Biochemist: One glutamate stands out, on a target loop where both binder helices reach it. The target is a DUF302 domain-containing protein from Halobacteria: MHPRETPASSADGRRAGKNGEAFGEKGGNDGGGDDEDGDDDIGVEEGAGLVTTESDDDFDATVERITSAIEGNDALTLVTTVDHAANAESVDMELPPTTVLIFGNPELGTPLMQASRSVAIDLPQKLLVREEDGDVFVTYNHPRYLAARHGIDDEDDVLETIAGALETLATGSSG

The starting design is a 77-residue minibinder: YEEIERALEEKLAETKEREADAEYELRRVRERGDSPDAKRRRARLIRLLRFLWRLFSFYKRQLKKVRRARAAAEAAQ

Structural biologist: That is the target's E94. All structures and outcomes here are computed, and none is confirmed by experiment. Each trial alters the best binder so far, the parent sequence, and the contacts named lie on the target.

Biochemist: L26, on the binder's first helix, grazes E94. Is predicted binding lost with L26E?

Structural biologist: Yes, it declines sharply, and no reliable pose emerges. The new carboxylate probably repels this acidic loop.

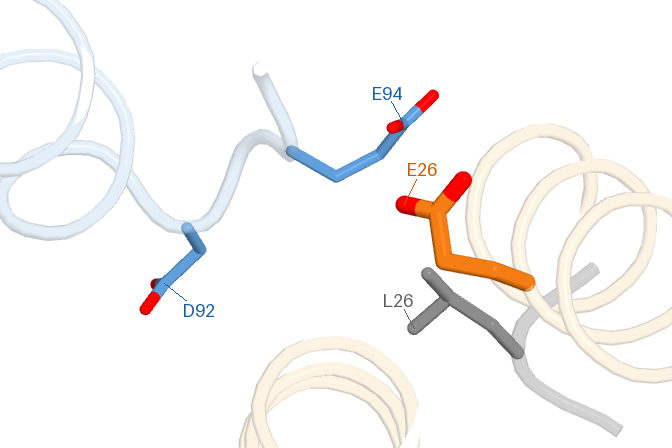
L26E near target D92 and E94, with the old side chain gray, the new one orange and target residues blue. Each close-up shows one of several predicted models, with close polar atoms joined by dashes; the text follows the consensus of the predictions, so the two can differ.

Biochemist: R30, on the same helix, hydrogen-bonds to the D92 backbone and salt-bridges E94. Predict the consequence of R30Q.

Structural biologist: Probably weaker engagement, with an uncertain pose. Glutamine can donate hydrogen bonds but lacks the charge for a salt bridge.

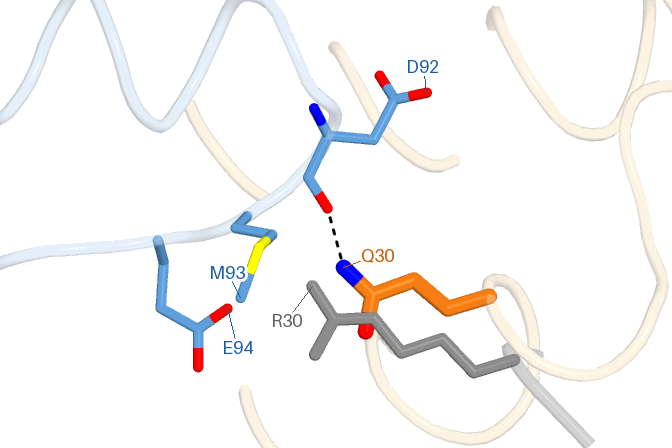
R30Q beside target D92, M93 and E94.

Biochemist: F56, on the second helix, rests against D133 and G134. Keep, cut or indifferent on F56V?

Structural biologist: Cut; predicted binding worsens and the placement is unclear. Valine may be too short to cover that loop as a ring does.

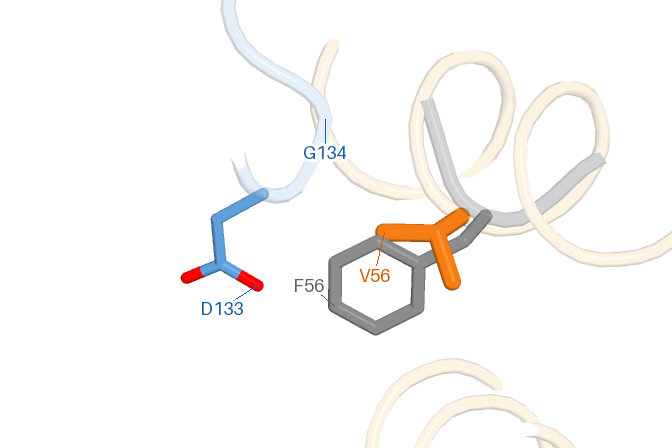
F56V beside target D133 and G134.

Biochemist: Back to R30 and its hold on D92 and E94. Does R30I cost binding?

Structural biologist: Yes, predicted binding declines, with no dependable pose. Isoleucine offers neither charge nor a side-chain hydrogen bond, which likely matters here.

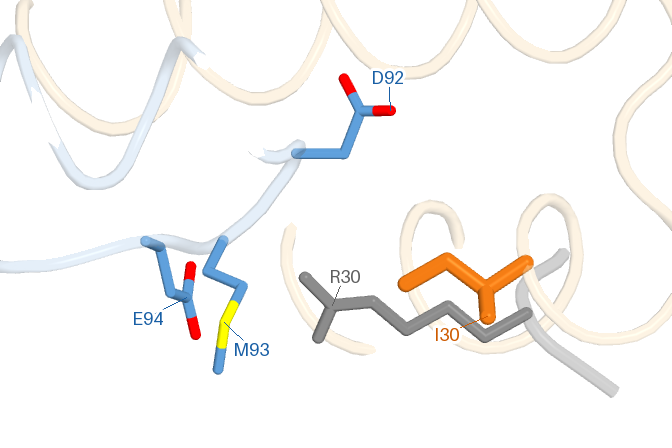
R30I beside target D92, M93 and E94.

Biochemist: K60 hydrogen-bonds to the D133 backbone, lies against G134 and salt-bridges D135, while R68 pairs with D56. What do K60I and R68K do together?

Structural biologist: Probably much weaker engagement, and the pose is unresolved. I suspect the lost charge at 60, but neither swap is isolated.

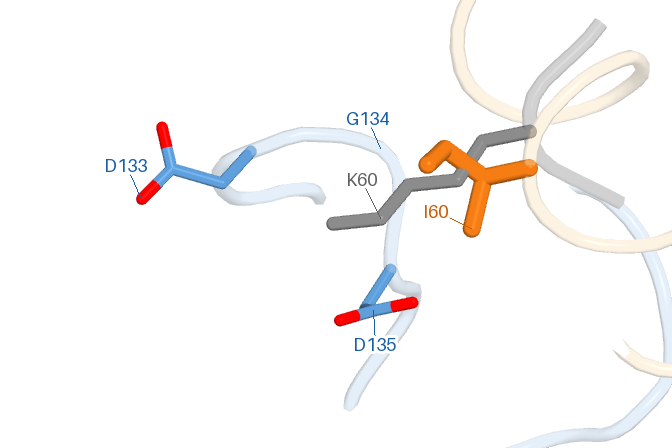
K60I beside target D133, G134 and D135.

Biochemist: F56 covers D133 and G134, and its neighbour S57 hydrogen-bonds to E131 and the G134 backbone. Your call on F56H with S57G?

Structural biologist: Cut; modelled binding worsens, without a trustworthy pose. Glycine removes a hydroxyl and can loosen a helix, though the pair cannot show which swap is responsible.

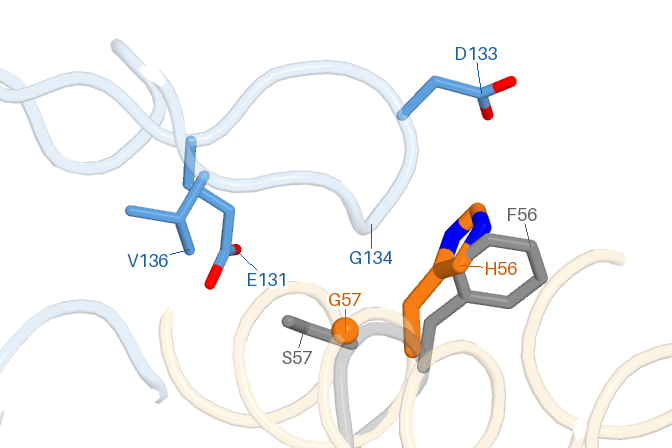
F56H and S57G, laid onto the earlier design's pose, near target E131, D133 and G134.

Biochemist: L26 brushes E94, and R61 salt-bridges the target's D58. Is binding lost with L26F plus R61M?

Structural biologist: Yes, it is predicted to fall, and the binder has no settled position. Added bulk at 26 or the changed side chain at 61 could be responsible.

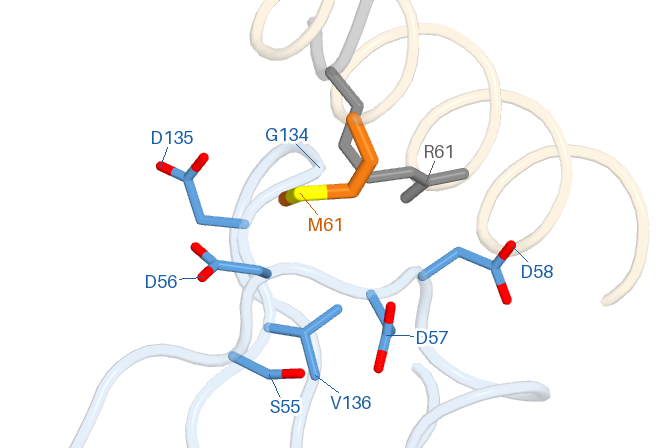
R61M near target D56, D57 and D58.

Biochemist: K39 only skims D92, whereas K60 grips the loop from D133 to D135. What do you expect from K39I with K60R?

Structural biologist: Probably far weaker engagement, with no convincing pose. Arginine keeps the charge but may fit poorly, or the charge removed at 39 may matter.

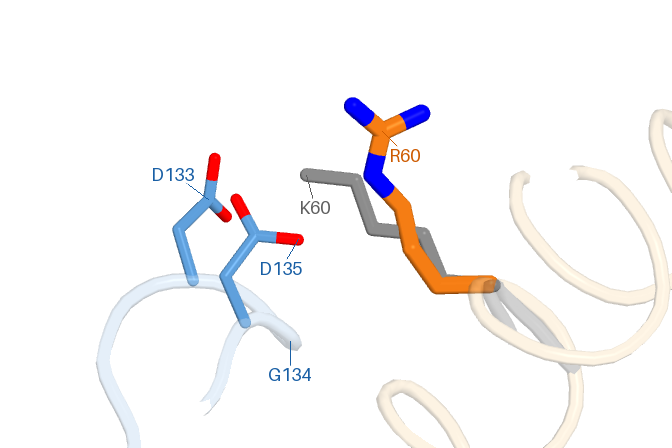
K60R, laid onto the earlier design's pose, beside target D133, G134 and D135.

Biochemist: Neither E23 nor F58 of the binder makes steady contact. Keep or cut E23K with F58K?

Structural biologist: Keep; predicted binding improves, and this becomes the parent sequence. K23 still has no steady partner, while K58 meets the target's D58. The binder's R47 gains a salt bridge to E89 and R50 one to D83, though S57 loses its original hydrogen bonds. Added positive charge plausibly suits this acidic surface, but the credit belongs to the pair.

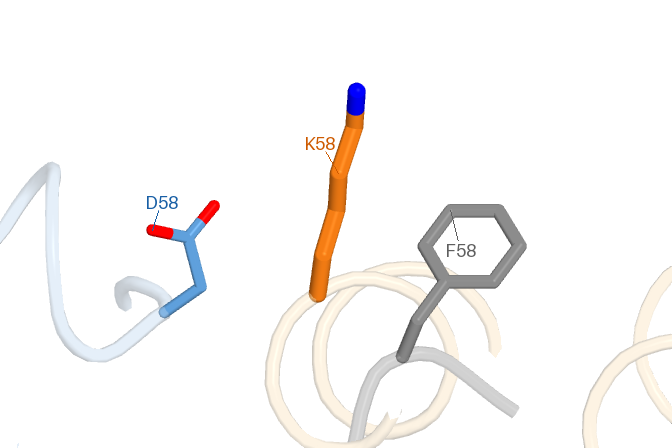
F58K beside target D58.

Biochemist: I46, on the second helix, nestles among E89, D92, M93 and E94. Does binding suffer with I46V?

Structural biologist: Yes, the predicted decline is steep and the pose becomes unreliable. Valine is just one methyl group smaller, which suggests a closely matched fit.

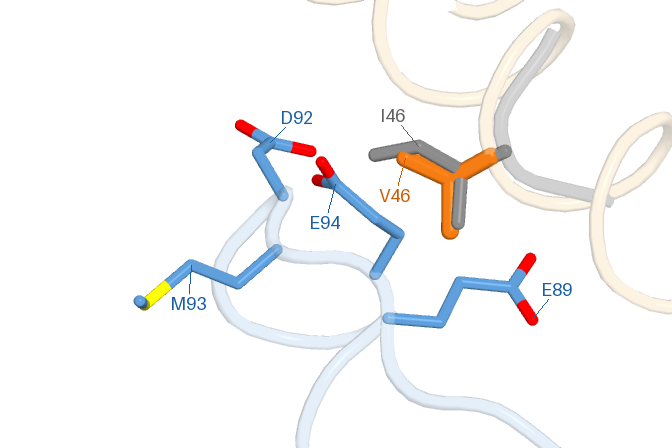
I46V among target E89, D92, M93 and E94.

Biochemist: S57 now touches the target's D58 and G134 and hydrogen-bonds to the F59 backbone. Predict the effect of S57G alone.

Structural biologist: Probably weaker engagement. Glycine makes a backbone hydrogen bond to E131, but the bond to F59 goes, and the binder's R54 leaves F59 and P97. The hydroxyl may help seat this helix.

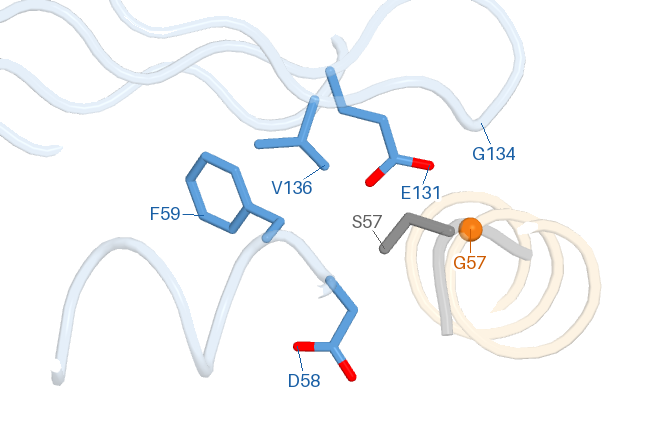
S57G near target D58, F59, E131 and G134.

Biochemist: Take that same serine, bonded to F59. What's the call on S57P?

Structural biologist: Cut; computed binding worsens. Proline touches the target's D58, E131, G134 and V136, and binder K58 gains salt bridges, but R47 lets go of E89. Proline lacks the hydroxyl too, and may strain the helix.

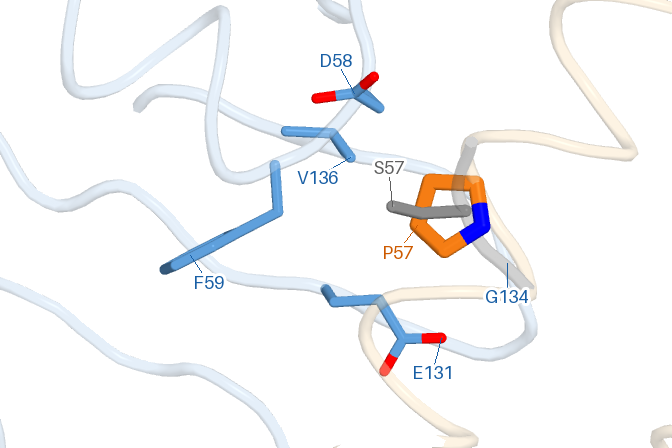
S57P near target D58, E131, G134 and V136.

Biochemist: F56 still lies on D133 and G134. Is binding lost with F56H alone?

Structural biologist: No, it's predicted to gain, so H56 joins the parent sequence. It keeps both contacts, although the binder's K16 loses its salt bridge to D133. A polar ring may suit this acidic loop better. That casts suspicion on glycine in the earlier pairing, albeit on a different parent sequence.

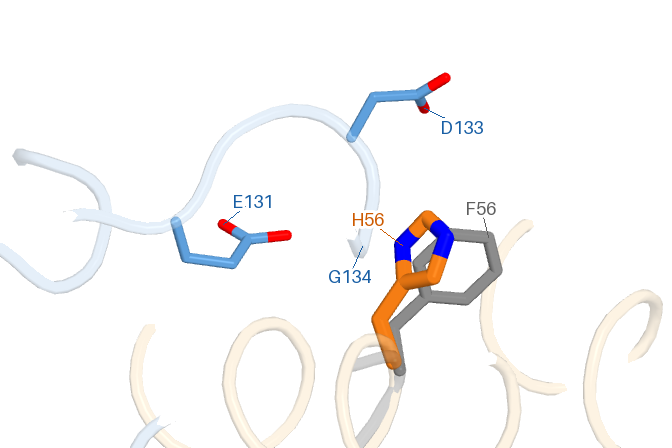
F56H near target E131, D133 and G134.

Biochemist: W53, midway along the second helix, spreads over E94, L95, P96 and P97. What follows from W53Y?

Structural biologist: Probably no real change in engagement, so tryptophan stays. Tyrosine keeps the prolines covered and hydrogen-bonds to E94, perhaps offsetting the salt bridges that the binder's R30 and R47 lose.

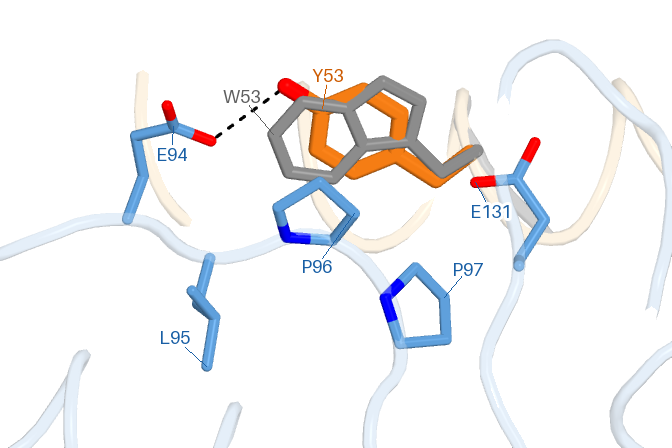
W53Y, with the old binder laid onto the new pose, near target E94, L95, P96 and P97.

Biochemist: R30 still links the D92 backbone and E94. Keep, cut or indifferent on R30H?

Structural biologist: Cut; predicted binding worsens greatly. Histidine keeps the backbone bond, but the E94 salt bridge disappears, as do those from R47 to E89 and R50 to D83. With glutamine and isoleucine, this suggests a need for a long, positive side chain.

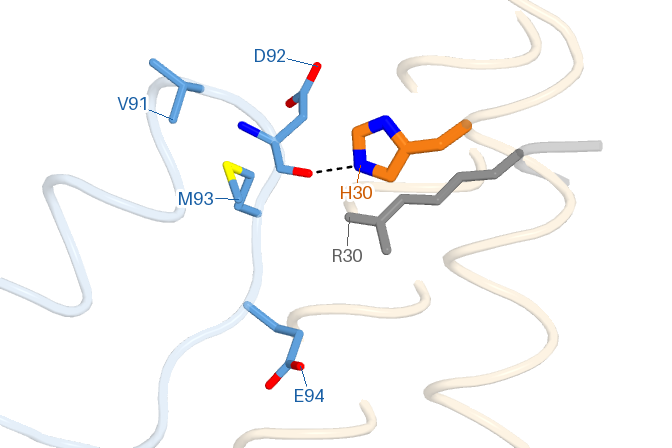
R30H beside target D92, M93 and E94.

Biochemist: I46 sits against E89 and the stretch from D92 to E94. Is binding lost with I46M?

Structural biologist: Yes, heavily, in the prediction. Methionine retains E89 and E94 but leaves D92 and M93, and the same R47 and R50 bridges break. Isoleucine's particular shape seems to matter beyond being hydrophobic.

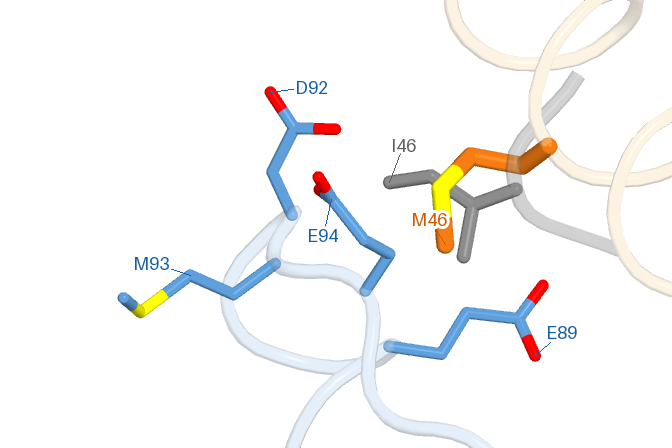
I46M among target E89, D92, M93 and E94.

Biochemist: R61 now lies along the target's D56 to D58, hydrogen-bonding to the D56 backbone and salt-bridging D57. Predict the consequence of R61A.

Structural biologist: Probably stronger engagement, and A61 enters the parent sequence. Alanine simply rests against D57 and D58. The contacts don't explain the gain, though a small, helix-favoring residue may ease crowding.

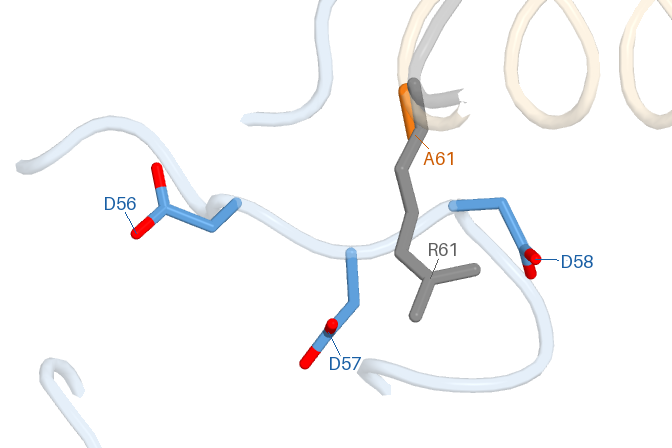
R61A beside target D56, D57 and D58.

Biochemist: I46 retains its place by E89 and D92 to E94, and S57 its bond to F59. Your call on I46V with S57G?

Structural biologist: Cut; modelled binding worsens markedly. Valine loses D92, and glycine only grazes the target's D58, E131 and G134. Each swap also lowers predicted binding alone on an earlier parent sequence, so both probably contribute.

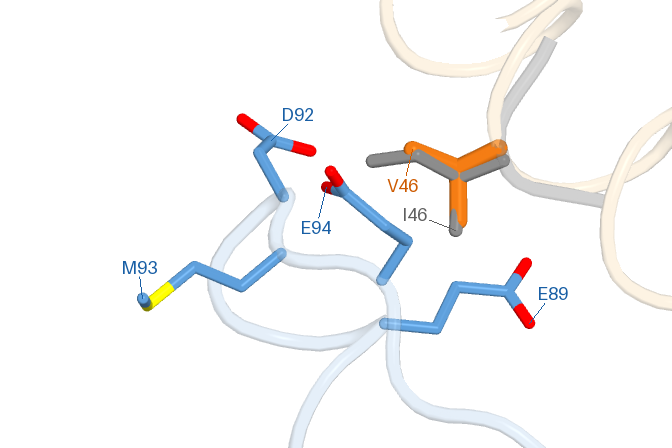
I46V among target E89, D92, M93 and E94.

Biochemist: Which design comes out best?

Structural biologist: The one carrying E23K, F58K, F56H and R61A, with far better predicted binding than the start and a confidently modelled interface: YEEIERALEEKLAETKEREADAKYELRRVRERGDSPDAKRRRARLIRLLRFLWRLHSKYKAQLKKVRRARAAAEAAQ

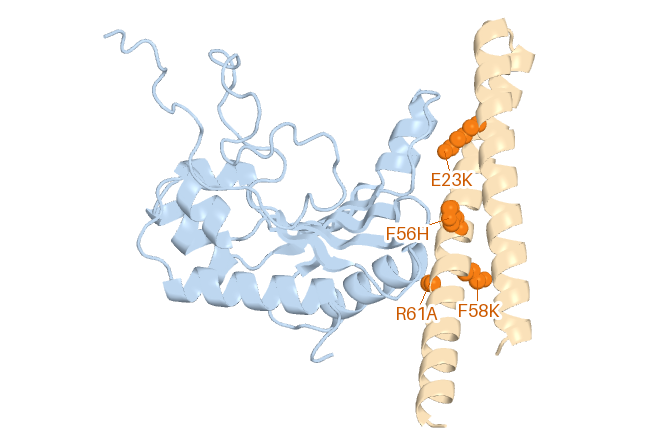
The final complex, with the target pale blue, the binder pale orange and side chains that differ from the start as orange spheres.

Biochemist: So what does this target want from a binder?

Structural biologist: The predictions favor positive side chains around closely fitted packing. On the loop containing E94, they favor arginine at binder position 30, isoleucine at 46 and an aromatic ring at 53, either tryptophan or tyrosine. Further along, they favor histidine at 56, whose final pose includes a hydrogen bond to the D133 backbone, serine at 57 and a small alanine at 61.

The lysines at 23 and 58 help as a pair, and lysine at 60 looks worth keeping, though it never changes alone. The binder's R42, R47, R50, R54, K64 and K65 supply further modelled salt bridges, but their importance is untested. The predictions argue against glutamate at 26, uncharged replacements at 30, valine or methionine at 46, valine at 56, and glycine or proline at 57.